How does a small protein grip a surface crowded with charge? The site on this target, a putative metal-dependent hydrolase, spans several helices and a loop near the N-terminus. Arginines, lysines and acidic residues surround scattered nonpolar side chains, so a binder must cover greasy patches without leaving buried charges unpaired.

The target sequence is: MSDTPKITPRDPGFSFAVDLPVYWHSDDPAISHFYNGLSLTFPEGERFFVDSVRHFADQITDPKLKSDVRGFAGQEAIHSREHVVYNQYLAKQGLEPEKIERLVTFGLRMGRKLPKKTQLAITCALEHYTALFAEAILENPKVMEGAHPQFANLWRWHALEESEHKAVAFDVFKAVDPGVRGYLRRIISMTLTTINFNLSALGNQIYLMKKSGELTNWRSWARSLNHLWGRDGVWRHVIKGVFSYYRPSFHPNDRDTDALVAKWRTWYAADIQSG

The starting design, a 74-residue minibinder, is: LRPLFRNEDDLFDDVRDYLRYQRVDPDDRDAVRRRFRFYVEAYEYFFGLDDDDDDDDRREIDRAFDRFLRYLRR

The two are predicted to dock like this:
Amino acid sequence: MSDTPKITPRDPGFSFAVDLPVYWHSDDPAISHFYNGLSLTFPEGERFFVDSVRHFADQITDPKLKSDVRGFAGQEAIHSREHVVYNQYLAKQGLEPEKIERLVTFGLRMGRKLPKKTQLAITCALEHYTALFAEAILENPKVMEGAHPQFANLWRWHALEESEHKAVAFDVFKAVDPGVRGYLRRIISMTLTTINFNLSALGNQIYLMKKSGELTNWRSWARSLNHLWGRDGVWRHVIKGVFSYYRPSFHPNDRDTDALVAKWRTWYAADIQSG
Amino acid sequence: LRPLFRNEDDLFDDVRDYLRYQRVDPDDRDAVRRRFRFYVEAYEYFFGLDDDDDDDDRREIDRAFDRFLRYLRR
């Protein structure tokens, strides 16, 4: 616990030229719009995450966890900034993402009316989702095979940082709501989060397919289904990992990603930071 | 930035550790200043502290950087 590396933000500085392909993954609209649709949720979602953790920062006594909370907030700040740029690119492509962004903002405004411990539990659930998504992206190079390098690098960088801070919100939650009450709060929150997040992800994908005139492109939908749910599917990996969250003894570090993180830190230093 | 940073020393500790992580030459003042500015601006952007008057923001960051340099000598 106390000897893990310091969590600190990176500055990738991605820029999105207007001539980048909208169907950046495998020239496929459904696969690309799955990721494009997820990007629409991140700026406001990550603000929600930080706010929910920040509310409890004064109750944290462990100096390492206090430092990790600051690093987590810094990482999420840069995630938000980079995804705003990404989402502005989607708007310039005529996809009208602002309608989805308004729905996301509305949903999070409703979420901010919940008890603060429940907001933190929702953050813990979604951080588990992002950590599992990050594993899927980082463990299997085929996930981003066929993706334009600009977009692949953004998602890999984001995945690296999600893997680095995956335990922060959970450790804060355990400090402020331990015991059976805390357990029930987080598993109920995970169940409702699973319903809401998966429906939102699908809805965003459908909306973007409609806006690009691809709604009835059943071949693209079939390739997307295989990409997400096939043998090495990204979302198959994520959903399988959700079940472990329900164990009373669950902790995000039960999944040992240290070697994976070390590999991708080396990648960032060589391929993004130097470039 | 409260309650994340209780005082300026919390921020300066984090920036110092960031510089060490990035292996920045502490004698390269331009590189140190650039990394300090990045770190501060990341939080200011996210928490809505970045106002439209860039000249005032730049002067405040420059003053904070001078304090950071003094902090490093402690």

All structures and shifts in binding described here come from calculation, not experiment. Each candidate is built from the working design, the best so far, and compared with it.

Q: What happens when the binder's Phe46, in its second helix, changes to Met?

A: The candidate is predicted to bind more tightly and becomes the working design. Met keeps the ring's contacts with target Arg47, Val50, Glu76 and Ala77, including a backbone hydrogen bond to Arg47, but leaves Glu46 and Ser80. The neighboring binder Tyr45 gains hydrogen bonds to target Ser80 and Arg47. A slimmer, flexible side chain may let this helix settle better.

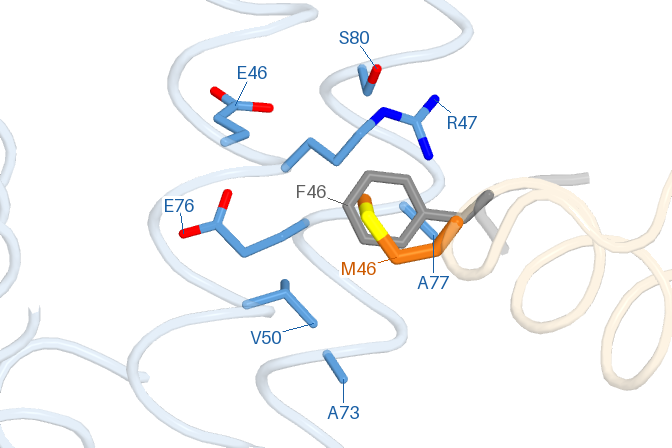
Phe46 to Met near target Arg47, Val50, Glu76 and Ala77, with the old side chain gray, the new one orange and target residues blue. Throughout, dashed lines are the polar contacts of just the one model drawn; a bond that most other predictions lack is treated as absent in the text.

Q: How does the adjacent binder change, Phe47 to Leu, fare?

A: Predicted binding is about the same, so Phe stays. Both side chains rest against target Arg54, suggesting that this contact does not require an aromatic ring.

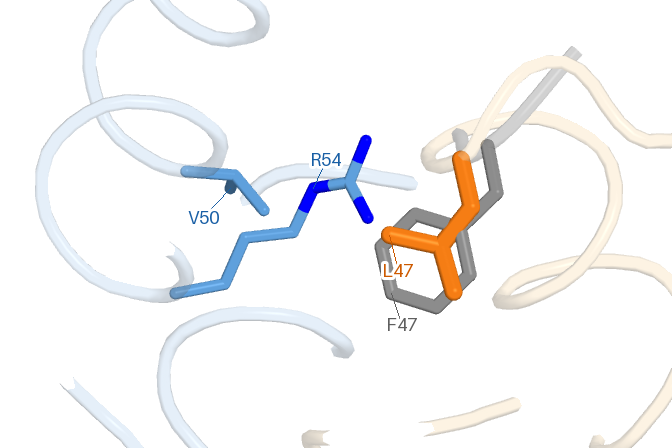
Phe47 to Leu beside target Val50 and Arg54.

Q: What about Phe38 to Tyr together with Phe47 to Arg, both in the binder's second helix?

A: The pair is strongly disfavored by the calculation and is dropped. Phe38 originally lies against target Asp11 and Ile78, and Phe47 against Arg54, but the candidate cannot be placed reliably. Burying a hydroxyl or bringing two arginines together could be costly, though neither change can be singled out.

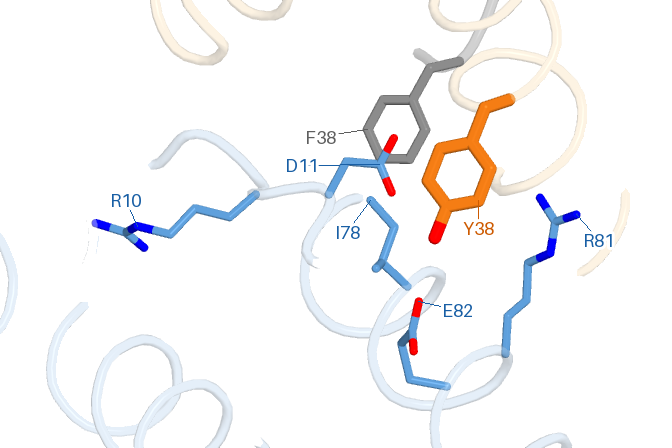
Phe38 to Tyr near target Asp11, Ile78 and Arg81.

Q: What follows from changing Asp10 to Gly in the binder's first helix?

A: Binding is much less likely, by the model, and Asp is retained. It forms a salt bridge with target Arg70, whereas the Gly candidate has no dependable bound position. Losing the charge pair may be responsible, as may glycine's tendency to loosen helices.

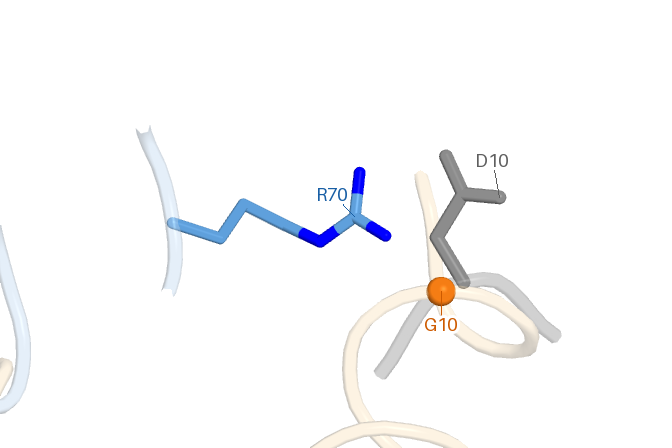
Asp10 to Gly beside target Arg70.

Q: And Ala42 to Gly, in the binder's second helix?

A: The calculation shows no clear preference, and Ala remains. It only grazes target Ala77, Ile78 and Arg81, and Gly still skims the first two. Its methyl group appears to contribute little.

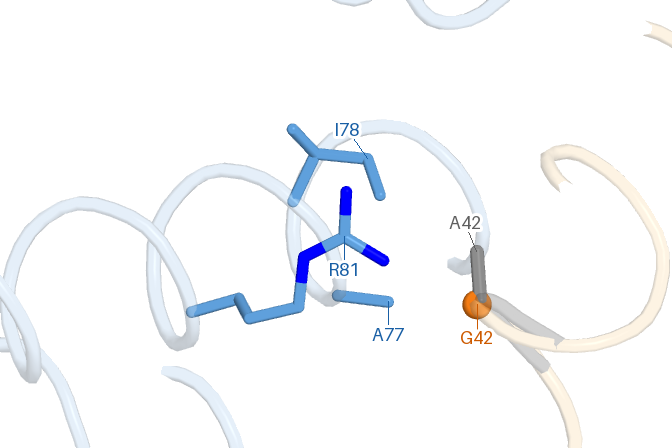
Ala42 to Gly near target Ala77, Ile78 and Arg81.

Q: What is the effect of Tyr18 to Phe in the binder's first helix?

A: This change is computed to be favorable and is carried forward. Tyr packs against target Thr8 alone, while Phe also reaches Pro9, Arg10 and Asp11. Binder Gln22 gains a hydrogen bond to the backbone of that Asp11. Without the hydroxyl, the ring can probably lie closer along the target's loop.

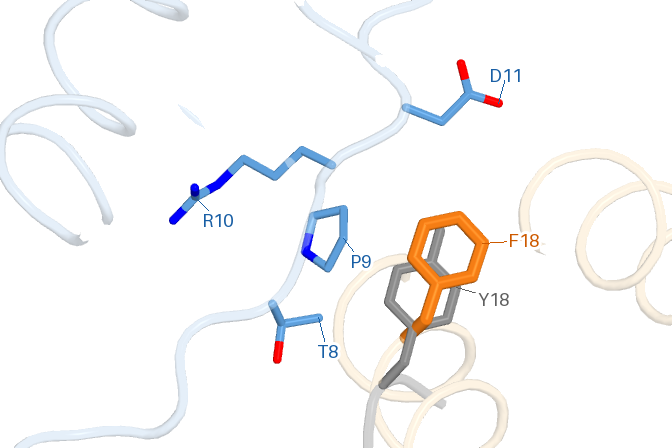
Tyr18 to Phe along target Thr8, Pro9, Arg10 and Asp11.

Q: How does the binder respond when Met46 changes to Trp?

A: It is predicted to bind far more weakly, so Met stays. Trp keeps Met's packing partners, adds target Glu46 and hydrogen-bonds to the backbone of Ala73. However, the backbone bond to Arg47 disappears, and the binder's first helix loses contacts with the target's loop. Since Met also outperforms Phe, a bulky, rigid ring seems to fit poorly here.

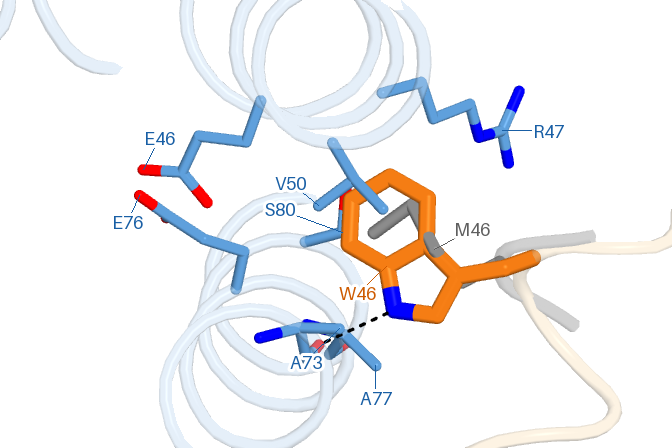
Met46 to Trp among target Glu46, Arg47, Val50, Ala73 and Ala77.

Q: What does Phe5 to Tyr do in the binder's N-terminal loop?

A: It leaves predicted binding essentially unchanged and is not adopted. Either ring lies against target Arg70, and the hydroxyl finds no new partner.

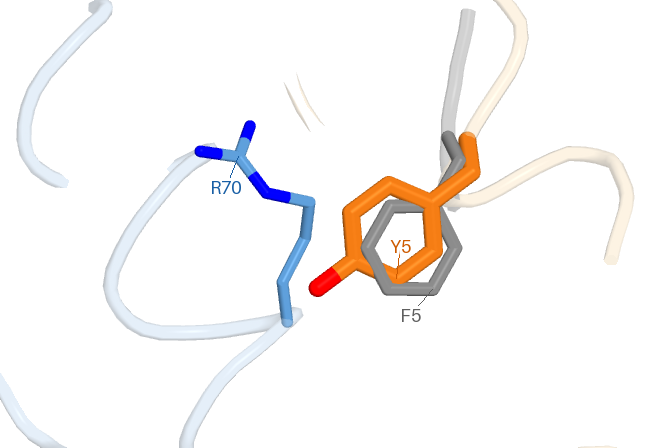
Phe5 to Tyr beside target Arg70.

Q: What if the binder's Phe38 changes to Glu?

A: The change is computed to be highly unfavorable and is discarded. Packing against target Asp11 and Ile78 gives way to a negative charge near the negative Asp11. Repulsion and the loss of nonpolar cover probably both count against it.

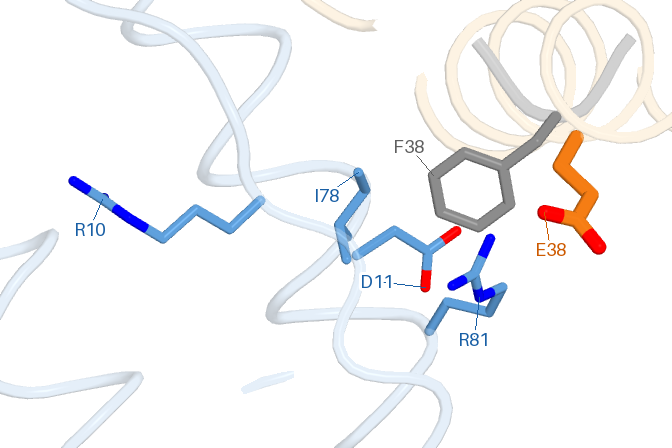
Phe38 to Glu near target Arg10, Asp11, Ile78 and Arg81.

Q: How does Phe5 to Lys in the binder's loop turn out?

A: This candidate is much less likely to bind, by the model, so Phe is kept. The ring's contact with target Arg70 vanishes, and Lys finds no lasting partner. Binder Leu4 also loses target Arg54, and binder Tyr43 its bond to the Arg70 backbone. Phe and Tyr can both lie against an arginine, whereas a positive lysine is probably repelled.

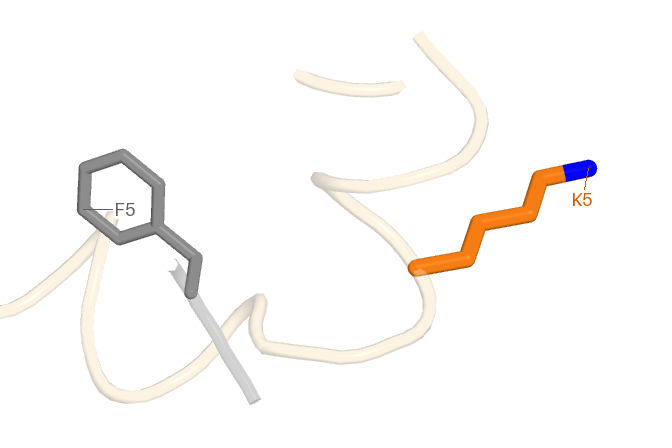
Phe5 to Lys, with the old binder overlaid on the new pose and no target residue near enough to draw.

Q: In the same binder loop, what comes of Leu4 to Tyr?

A: The calculation strongly disfavors it, and Leu stays. Leu touches target Arg54, while Tyr also reaches Val50, Val69, Arg70 and Ala73 and hydrogen-bonds to the backbones of Val50 and Arg54. These gains do not explain the result. Binder Gln22 does lose target Asp11, so the large ring may shift the binder as a whole.

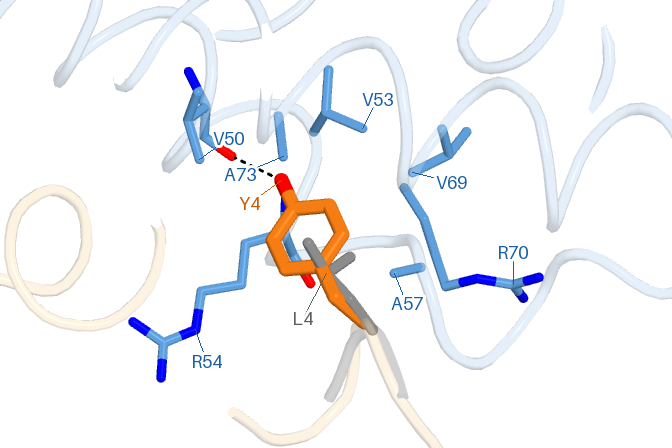
Leu4 to Tyr among target Val50, Arg54, Val69, Arg70 and Ala73.

Q: What about Leu4 to Ile in that loop, with Arg35 to Lys in the binder's second helix?

A: Together they are predicted to bind more tightly, and both enter the working design. Ile keeps target Arg54 and adds Val69 and Arg70, while Lys preserves Arg's salt bridge to target Asp11. Broader packing with no added bulk is a plausible reason, but neither change is tested alone.

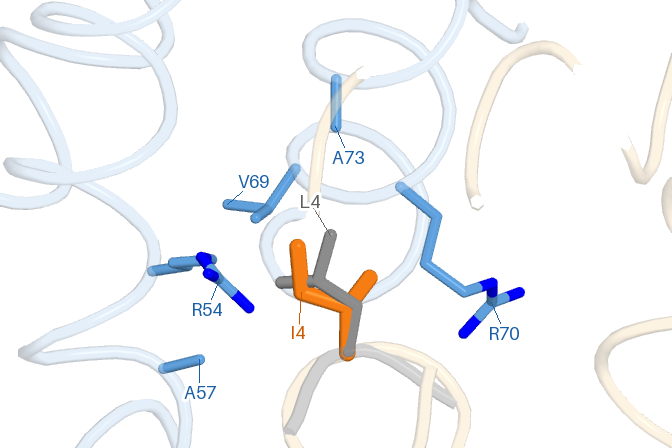
Leu4 to Ile near target Arg54, Val69 and Arg70.

Q: How does the binder fare with Asp14 to Glu in its first helix and Ala42 to Gly in its second?

A: Weaker binding is predicted, and neither change is kept. Glu maintains Asp's salt bridges to target Lys6 and Arg70, and position 42 remains marginal. Binder Asp10, however, stops packing against Arg70, and binder Ile4 leaves target Val69. Gly42 alone was neutral in an earlier working design, which casts suspicion on the longer acid without settling the matter.

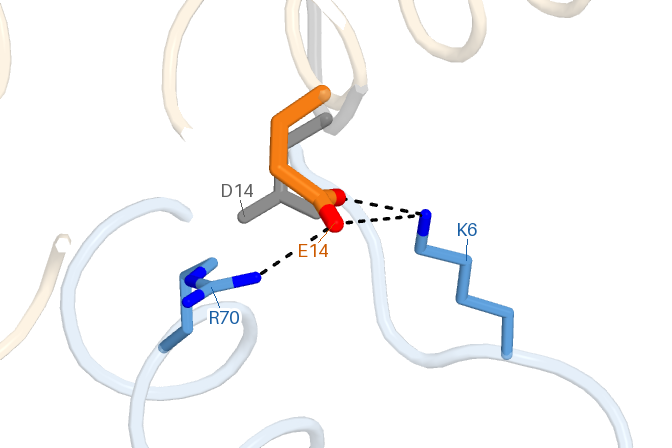
Asp14 to Glu beside target Lys6 and Arg70.

Q: What results from Tyr21 to Leu in the binder's first helix?

A: The calculation favors it, and it joins the working design. Both residues pack against target Thr8 and hydrogen-bond through their backbone to target Gln273, so the contacts do not explain the gain. Leucine's greater preference for helices might contribute.

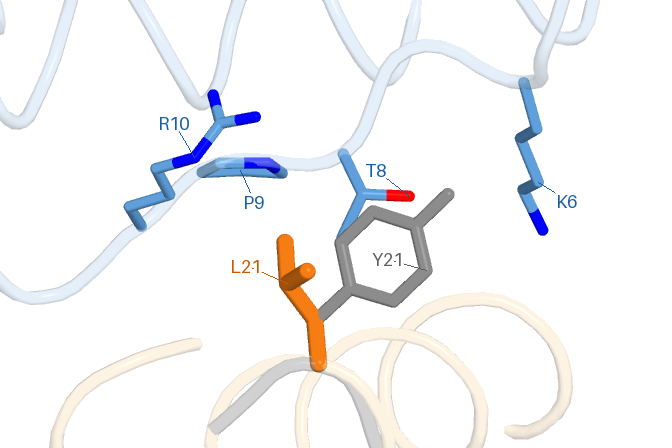
Tyr21 to Leu near target Lys6, Thr8, Pro9 and Arg10.

Q: What happens with Gln22 to Asn in the binder's first helix and Glu41 to Arg in its second?

A: The candidate is about as likely to bind, by the model, and is set aside. Asn keeps Gln's hydrogen bond to the target Asp11 backbone, adds one to Pro9 and packs against Arg10 instead of Asp11. Binder Arg23 gains target Ala269 and Gln273, but binder Phe18 loses Arg10. Position 41 hardly reaches target Arg81 with either charge.

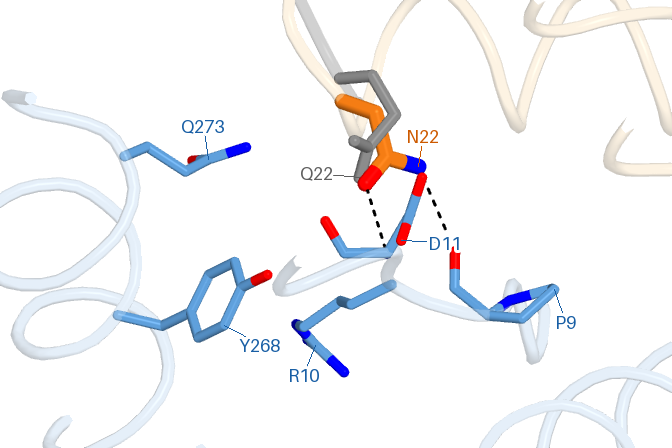
Gln22 to Asn near target Pro9, Arg10, Asp11 and Gln273.

Q: What does Phe47 to Trp do in the binder's second helix?

A: It is computed to be unfavorable, so Phe remains. Trp still covers target Val50 and Arg54 and adds a backbone hydrogen bond to Arg54. Yet binder Ile4 loses Arg54, binder Tyr45 loses target Arg81, and binder Met46 loses its bond to target Arg47. With Leu tolerated here, the larger ring probably crowds its neighbors.

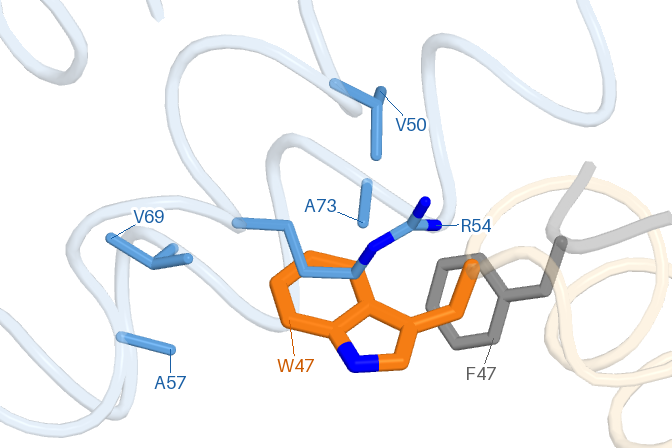
Phe47 to Trp near target Val50 and Arg54.

Q: How does the binder's Gln22 to Asn fare by itself?

A: Predicted binding hardly moves, and Gln stays. Asn again bonds to the backbones of target Pro9 and Asp11, with the same gains for binder Arg23 and loss for binder Phe18. The exchanges seem to balance, and Glu41 to Arg evidently added little.

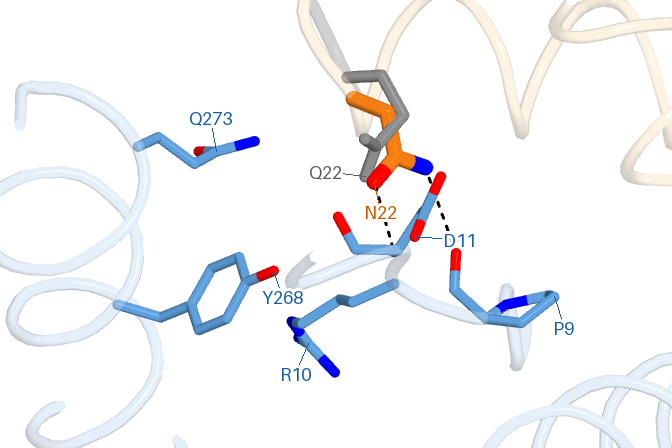
Gln22 to Asn on its own, near target Pro9, Arg10, Asp11 and Gln273.

The best design overall carries Leu4 to Ile, Tyr18 to Phe, Tyr21 to Leu, Arg35 to Lys and Phe46 to Met. It is predicted to bind far more tightly than the starting design, with a confidently modelled interface.

Its sequence is: LRPIFRNEDDLFDDVRDFLRLQRVDPDDRDAVRRKFRFYVEAYEYMFGLDDDDDDDDRREIDRAFDRFLRYLRR

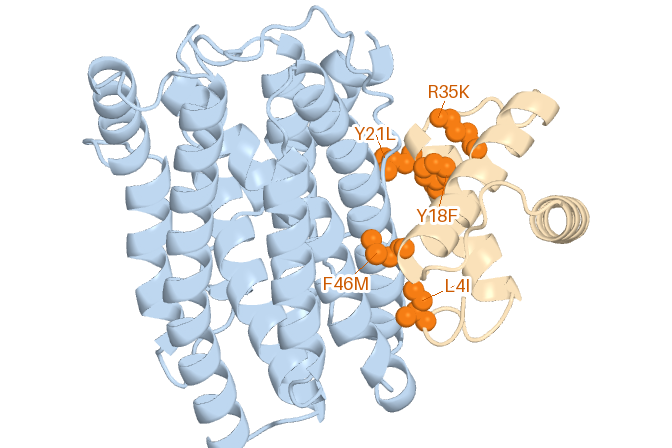
The final complex, with the target pale blue, the binder pale orange and the side chains that differ from the start as orange spheres.

Against this target, the predictions favor nonpolar side chains of moderate size, supported by paired charges. On the helical face, they favor flexible Met at binder position 46, against target Val50 and Ala77, and Phe or Leu at 47, beside target Arg54. Binder Tyr43 and Tyr45 supply hydrogen bonds there, though neither was varied. Around target Arg70, the preferred binder has a ring at 5, Asp at 10 and 14, and Ile at 4, which was favored only alongside Lys35. Along the target's N-terminal loop, it has Phe at 18, Leu at 21, either amide at 22, a positive charge at 35 and Phe at 38.

The predictions argue against Trp at binder positions 46 and 47, Tyr at 4, Lys at 5, Gly at 10 and Glu at 38. Extra contacts from a larger side chain are a poor guide here, because they can come with losses elsewhere in the interface.